# Minibinder variants against the RelE toxin

The target is the bacterial addiction module toxin RelE.

Target sequence: MEFKILLGEPDVSNYWSALDKKYDAGTLAGKEKSLFKKILKASNLLATNPRSKSLSTHEIKVLSNKYGFKVFQSYLENKVPSAGRMFWAYGPDKEQITILAIEPHPDMKTKAYARVKLSKFAASKKKK

Starting binder: NLSKRERYLLRFNKFYIRELAKQFRKEGGEKYRSGPLLAEAVVKKHLKNNGEYSKEEITKLVYEVLKEMKEAGELN

The predicted pose of the binder on its target:
Amino acid sequence: MEFKILLGEPDVSNYWSALDKKYDAGTLAGKEKSLFKKILKASNLLATNPRSKSLSTHEIKVLSNKYGFKVFQSYLENKVPSAGRMFWAYGPDKEQITILAIEPHPDMKTKAYARVKLSKFAASKKKK
Amino acid sequence: NLSKRERYLLRFNKFYIRELAKQFRKEGGEKYRSGPLLAEAVVKKHLKNNGEYSKEEITKLVYEVLKEMKEAGELN
């Protein structure tokens, strides 16, 4: 894999942890289970090649301007109209990608990015 | 007690191993009905594409995932 995938803190990390706990408990079902698998698949593609056509990756300039670093969007699945979205950035270190937000059900007809709030980059590897 | 990052990494790698195994079985024909040959192929491919786990950790994880897949009827 070309990149190490990190989960933004606290929101993306917490969101993932909640799904993963349900998966371990056998209570993850239906749309949530499908979403869990889509997140895994999309993050694996992102680690392997963020430019994969399946991800339809592109920079979101309004978010990049707001946060002061390049923010990219990739879809959780390809070729469906209401696909969930991941927002991510390169870094904080070389050969890393941090997933900063997951929007499983984009609310289509509103402002495209007005409600997107990015998590923070993960802390150093010395984190407890 | 795994951290949230460690749990994500584990689930991420198990998913990738599972997908590789399915791909090798689908594309490799009768060769990969052999558990040891399938495991060897998956370890080689995953190790080439993974920088966070040691060879020993990858090998252990591959055998664990293949066992889970067999028990679930995914390798029959």

All structures and binding outcomes here are computed estimates, and none has been checked by experiment.

## 1. Lys4Ser/Arg11Phe

In the binder's first helix, Lys4 hydrogen-bonds to target Asn14 and touches Ser17. Binder Arg11 lies against target Trp16, Tyr23, Phe36 and Leu40 and forms salt bridges with Asp20 and Asp24. The variant comes out far behind the starting binder in the prediction, with no reliable placement on the target. Phenylalanine cannot pair with the aspartates, a plausible cause, but either swap could be responsible.

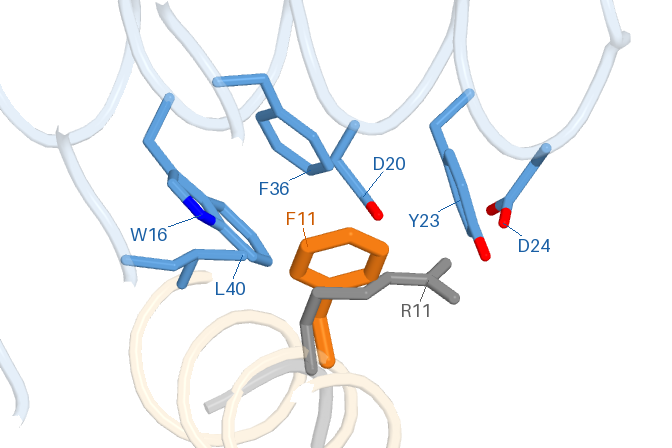
Arg11Phe, with the old side chain gray, the new one orange, and target residues including Trp16, Asp20 and Asp24 blue. Each close-up shows one of several predicted models, with close polar atoms joined by dashes; the text goes by what most predictions agree on, which may be fewer bonds.

## 2. Phe12Ile

Binder Phe12, also in the first helix, rests against target Met1, Ile5, Ser43, Asn44 and Ala47. Computed binding goes down with this swap. Isoleucine keeps only the Ser43 and Asn44 contacts, suggesting that the smaller, branched side chain covers this patch less well than a flat ring.

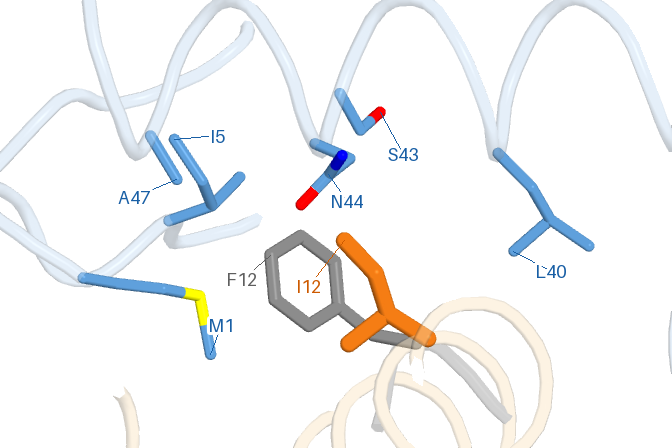
Phe12Ile beside target Met1, Ile5, Ser43, Asn44 and Ala47.

## 3. Arg7Lys/Phe12Trp

Binder Arg7 forms salt bridges from the first helix to target Asp20 and Asp24, while binder Phe12 covers the patch around target Ile5 and Ala47. The pair underperforms badly in silico and yields no dependable complex. Tryptophan may be too bulky for that patch, though this variant alone cannot separate the swaps.

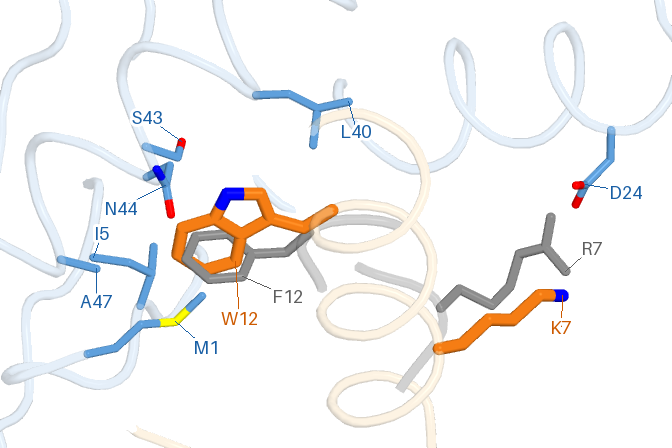
Arg7Lys/Phe12Trp with target Ile5, Asp24, Asn44 and Ala47.

## 4. Arg7Glu

This swap reverses the charge of the binder residue paired with target Asp20 and Asp24. The variant is predicted to bind more weakly than the starting binder. It sits differently on the target, and Glu7 makes no lasting contact, probably because the aspartates repel it.

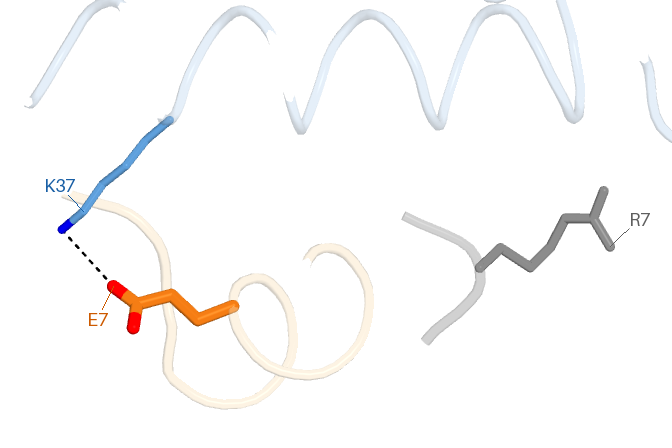
Arg7Glu with target Lys37, the old binder superimposed on the new pose.

## 5. Arg7Lys

Lysine replaces binder Arg7 opposite target Asp20 and Asp24, this time alone. Computed binding is about unchanged, and the starting binder remains the current lead. Lys7 only grazes Asp20. Elsewhere, binder Phe15 gains contact with target Lys37, and binder Lys4 loses contact with target Ser17. A nearby positive charge may suffice without direct salt bridges, which points toward Phe12Trp as the main liability in variant 3.

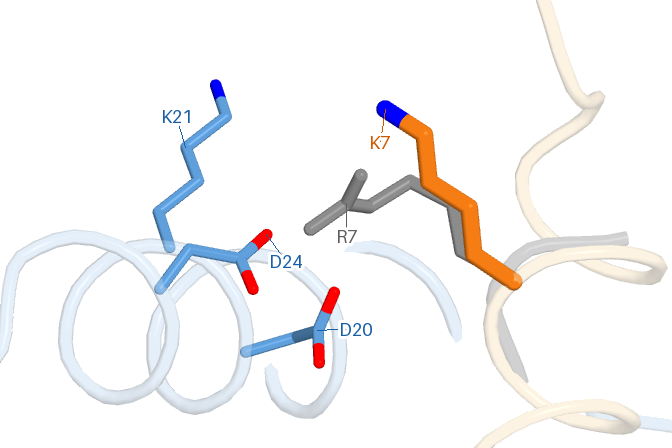
Arg7Lys near target Asp20, Lys21 and Asp24.

## 6. Arg7Tyr

An uncharged aromatic residue takes the place of binder Arg7, the partner of target Asp20 and Asp24. This variant is far inferior by the score, and its position on the target is uncertain. Lost charge is a likely reason, perhaps compounded by the rigid ring.

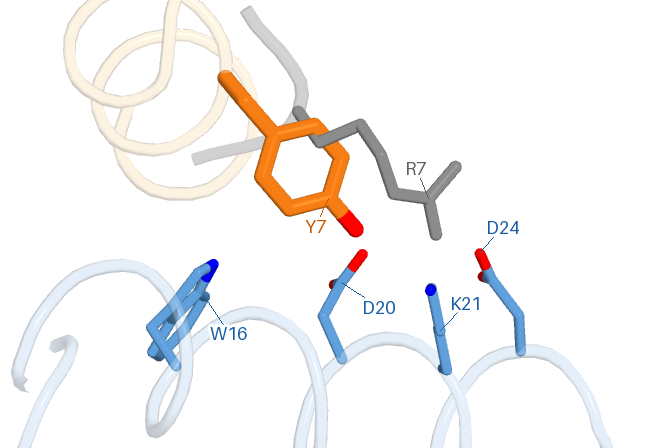
Arg7Tyr superimposed on the earlier pose, with target Trp16, Asp20, Lys21 and Asp24.

## 7. Glu52Tyr

Glu52, in a binder loop, lies against target Lys4 and forms a salt bridge with it. The variant comes out ahead in the prediction and becomes the current lead. Tyr52 still touches that lysine and hydrogen-bonds to the backbone of target Ile5, while the backbone of binder Phe12 gains a hydrogen bond to target Asn44. These bonds, together with a ring against the lysine, may outweigh the lost charge pair.

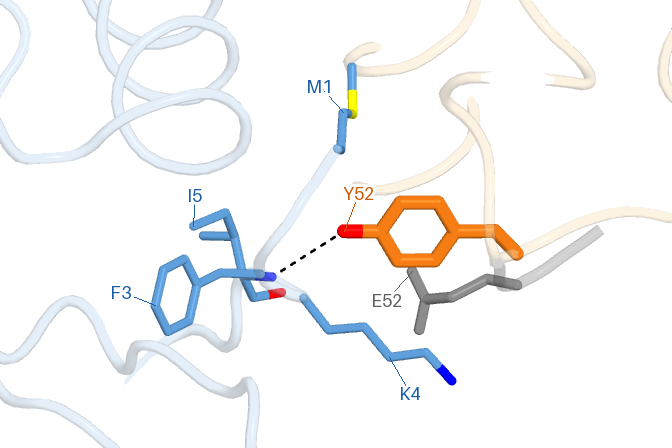
Glu52Tyr beside target Met1, Phe3, Lys4 and Ile5.

## 8. Arg11Glu

Binder Arg11 reaches target Asp20 and Asp24 while lying against Trp16, Tyr23, Phe36 and Leu40. With glutamate there, computed binding drops far below that of the current lead, and no trustworthy arrangement emerges. The shorter, acidic side chain probably repels the aspartates and gives up contact with the aromatic rings.

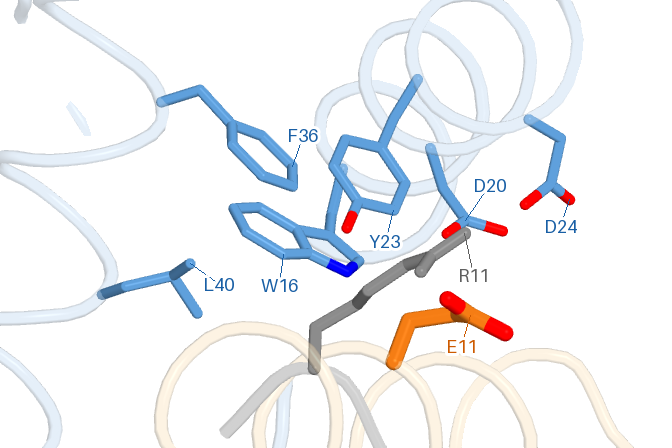
Arg11Glu among target Trp16, Asp20, Tyr23, Asp24 and Phe36.

## 9. Arg7Gln

Glutamine, polar but neutral, replaces binder Arg7 and its salt bridges to target Asp20 and Asp24. The variant underperforms by a wide margin in silico and cannot be placed reliably. Since only lysine has been tolerated here, positive charge appears to matter more than polarity. Glutamate's smaller penalty may reflect the alternative pose it adopts.

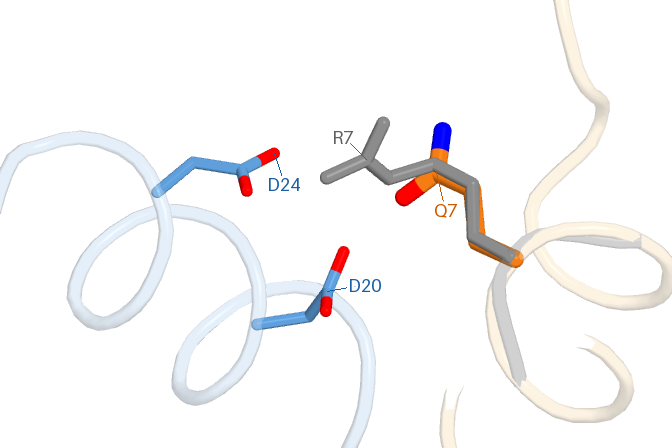
Arg7Gln overlaid on the earlier pose, with target Asp20 and Asp24.

## 10. Asn49Glu/Tyr52Glu

Asn49, in the binder's second helix, shares a backbone hydrogen bond with target Met1. Binder Tyr52 touches target Lys4 and bonds to the Ile5 backbone. The pair is inferior to the current lead by the score. Glu49 keeps the backbone bond and rests against Met1, whereas Glu52 touches the lysine but loses the Ile5 bond. Undoing the swap of variant 7 probably contributes, and the effect of Glu49 is unresolved.

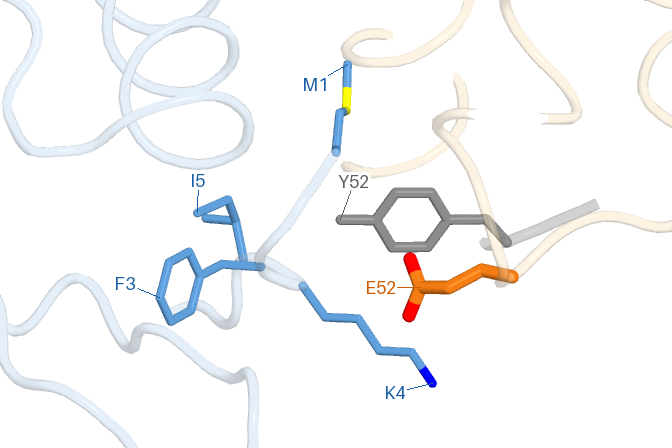
Tyr52Glu with target Met1, Phe3, Lys4 and Ile5.

## 11. Arg11Pro

Proline replaces binder Arg11, which spans target Asp20, Asp24 and the aromatic cluster around Trp16. The variant is predicted to bind much more weakly, with no settled binding mode. Proline has neither arginine's reach nor its charge, and its missing backbone amide hydrogen may also disrupt the first helix.

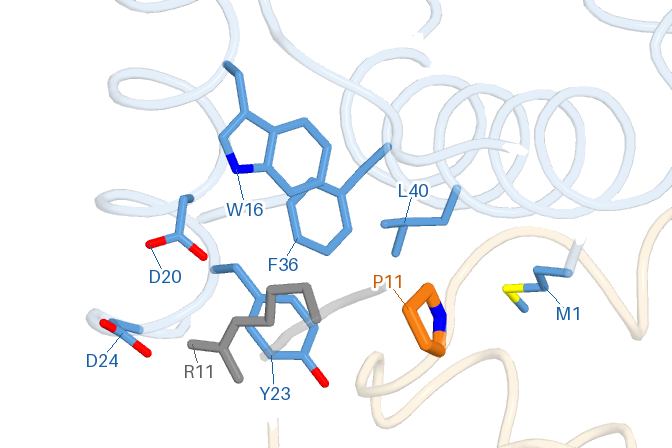
Arg11Pro overlaid on the earlier pose, with target Trp16, Asp20, Tyr23 and Asp24.

## 12. Lys4Gln/Arg5Ile

Early in the first helix, binder Lys4 contacts target Asn14 and Ser17. Binder Arg5 hydrogen-bonds to the backbone of target Ile5 and touches Leu6. Computed binding goes down sharply, leaving no dependable contacts to inspect. Isoleucine's side chain cannot hydrogen-bond, and both swaps remove positive charge, but the loss cannot be assigned to either.

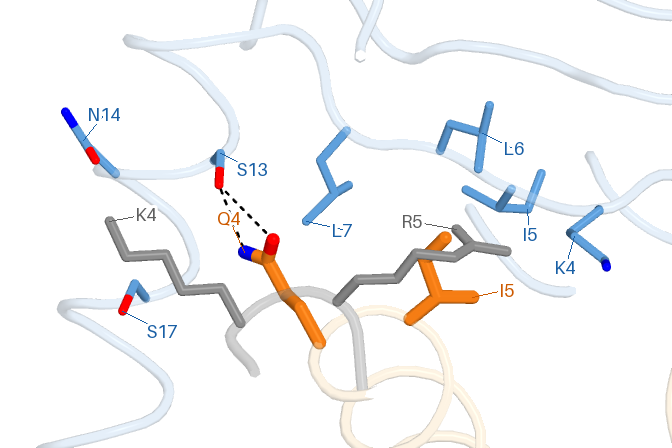
Lys4Gln/Arg5Ile near target Ile5, Leu6, Asn14 and Ser17.

## 13. Phe15Val

Further along the first helix, binder Phe15 lies against target Leu40 and Lys41. The valine variant falls far behind in the prediction, and its placement is unresolved. Valine is probably too short to cover this surface, and its branching near the backbone is also less suited to a helix.

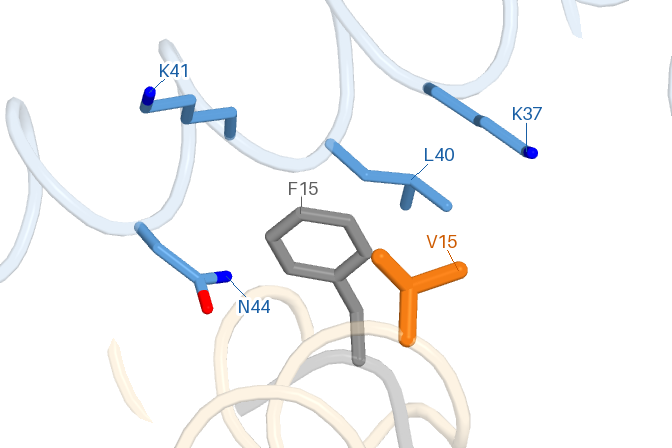
Phe15Val superimposed on the earlier pose, with target Lys37, Leu40, Lys41 and Asn44.

## 14. Tyr8Ile

Binder Tyr8 extends from the first helix to target Ile5, Leu7 and Trp16 and hydrogen-bonds to Ser43. This swap is greatly inferior by the score and gives no reliable complex. Hydrophobic character alone seems insufficient, as isoleucine lacks both the ring's reach and a hydrogen-bonding group.

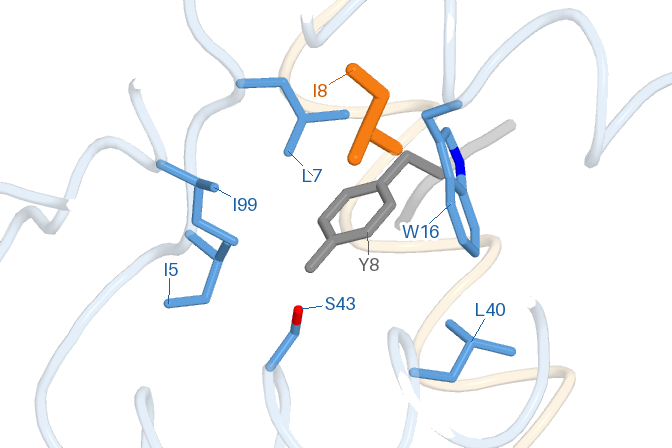
Tyr8Ile among target Ile5, Leu7, Trp16 and Ser43.

## 15. Arg5Gln/Tyr8Trp

Binder Arg5 bonds to the backbone of target Ile5 and touches Leu6, while binder Tyr8 meets target Ile5, Leu7, Trp16 and Ser43. The variant outperforms the current lead in silico, and both swaps are carried forward alongside Tyr52.

Trp8 now bonds to the target's Ile5 backbone and extends the tyrosine's contacts to Ile39 and Leu40. Gln5 lies against target Leu7 and hydrogen-bonds to its backbone and to Glu9. Binder Leu9 gains contact with target Lys4, although the hydrogen bonds gained in variant 7 disappear. The larger ring may fill the hydrophobic site better while glutamine finds new polar partners, but neither swap is tested alone.

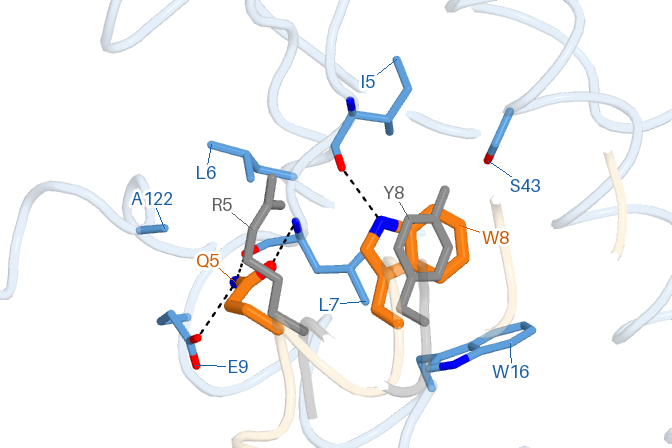
Arg5Gln/Tyr8Trp with target Ile5, Leu7, Glu9, Trp16 and Ser43.

## 16. Gln5Lys/Arg11Asn

Binder Gln5 bonds to target Leu7 and Glu9, and binder Arg11 occupies the acidic and aromatic site around target Asp20 and Tyr23. Much weaker binding is predicted for this pair, with no well-defined docking. Given the single swaps at position 11, short, neutral asparagine could explain the loss, so little can be inferred about Lys5.

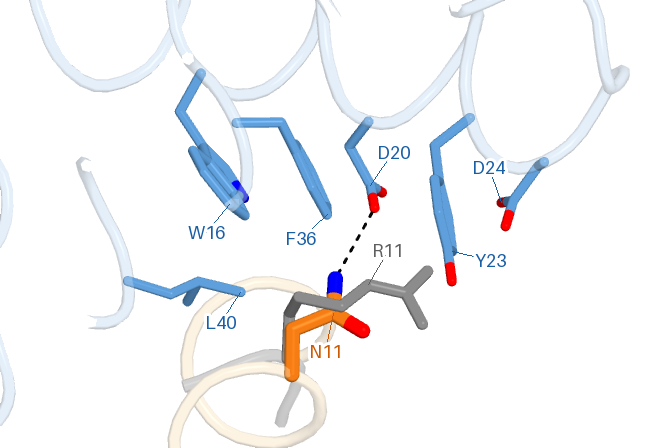
Arg11Asn among target Trp16, Asp20, Tyr23 and Asp24.

## 17. Asn50Phe

Asn50, in the loop after the binder's second helix, only brushes target Met1. Computed binding goes up, making this variant the current lead. Phe50 settles against target Glu2, Phe3 and Ala47. Binder Asn49 shifts from target Met1 to hydrogen bonds with Glu2, which also bonds to binder Tyr16. The ring probably anchors the loop on a partly nonpolar surface that asparagine left unused.

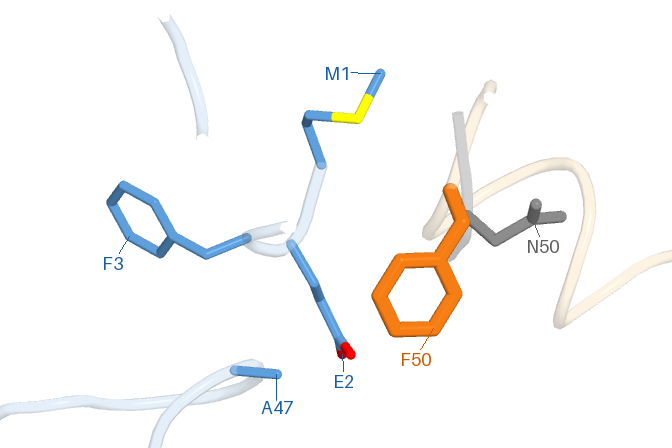
Asn50Phe beside target Met1, Glu2, Phe3 and Ala47.

## 18. Leu9Met/Phe12Ile

In the first helix, binder Leu9 touches target Lys4, and binder Phe12 covers target Ile5, Ser43, Asn44 and Ala47. The variant comes out far behind the current lead in the prediction.

Met9 keeps the lysine contact. Ile12 trades target Ala47 for Leu40 and bonds through its backbone to Asn44, while binder Phe50 gains target Thr48. However, binder Phe15 loses target Asn44, and target Glu2 loses its bonds to binder Tyr16 and the Asn49 backbone. Variant 2 makes Phe12Ile a likely contributor, but these mixed contact changes do not explain the size of the drop.

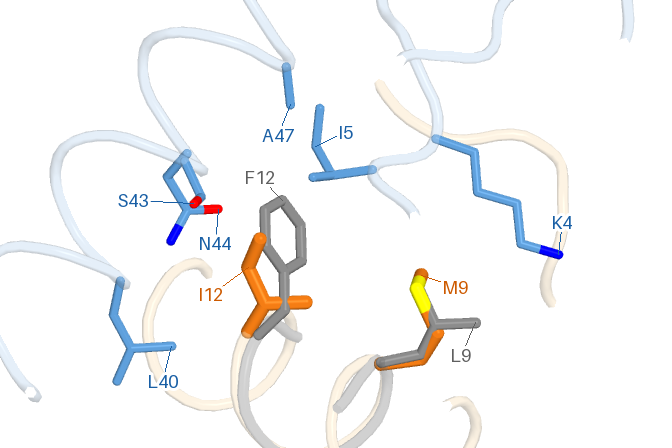
Leu9Met/Phe12Ile with target Lys4, Ile5, Leu40, Asn44 and Ala47.

## What the predictions favor against RelE

The best design is variant 17, which carries Arg5Gln/Tyr8Trp/Asn50Phe/Glu52Tyr. It is predicted to bind far more tightly than the starting binder, with a confidently modelled interface.

Final binder: NLSKQERWLLRFNKFYIRELAKQFRKEGGEKYRSGPLLAEAVVKKHLKNFGYYSKEEITKLVYEVLKEMKEAGELN

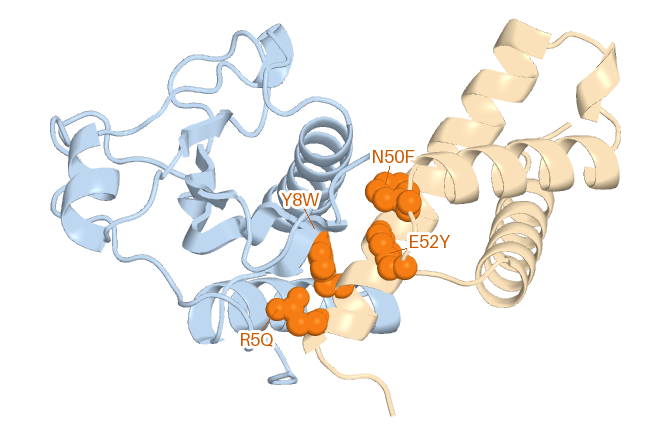
The final complex, with the target pale blue, the binder pale orange, and side chains that differ from the start as orange spheres.

The binder's first helix carries most of the interface. Opposite target Asp20 and Asp24, the predictions favor positive charge. Binder position 7 accepts arginine or lysine, while position 11 does best with arginine, which combines salt bridges with contact against the target's aromatic cluster.

Along the same helix, they favor aromatic side chains. Binder Trp8, introduced together with Gln5, fills the site around target Ile5, Leu7 and Trp16, and both hydrogen-bond to the target backbone. Binder Phe12 and Phe15 cover the target helix from Leu40 to Ala47. In the binder loop, Phe50 near target Phe3 and Tyr52 against target Lys4 each raise computed binding.

The predictions argue against neutral or acidic residues at binder positions 7 and 11, including proline at 11, and against smaller branched residues at 8, 12 and 15. Tryptophan at 12 is probably unfavorable too. Binder Lys4 is retained, but its importance is uncertain because it changes only alongside other swaps.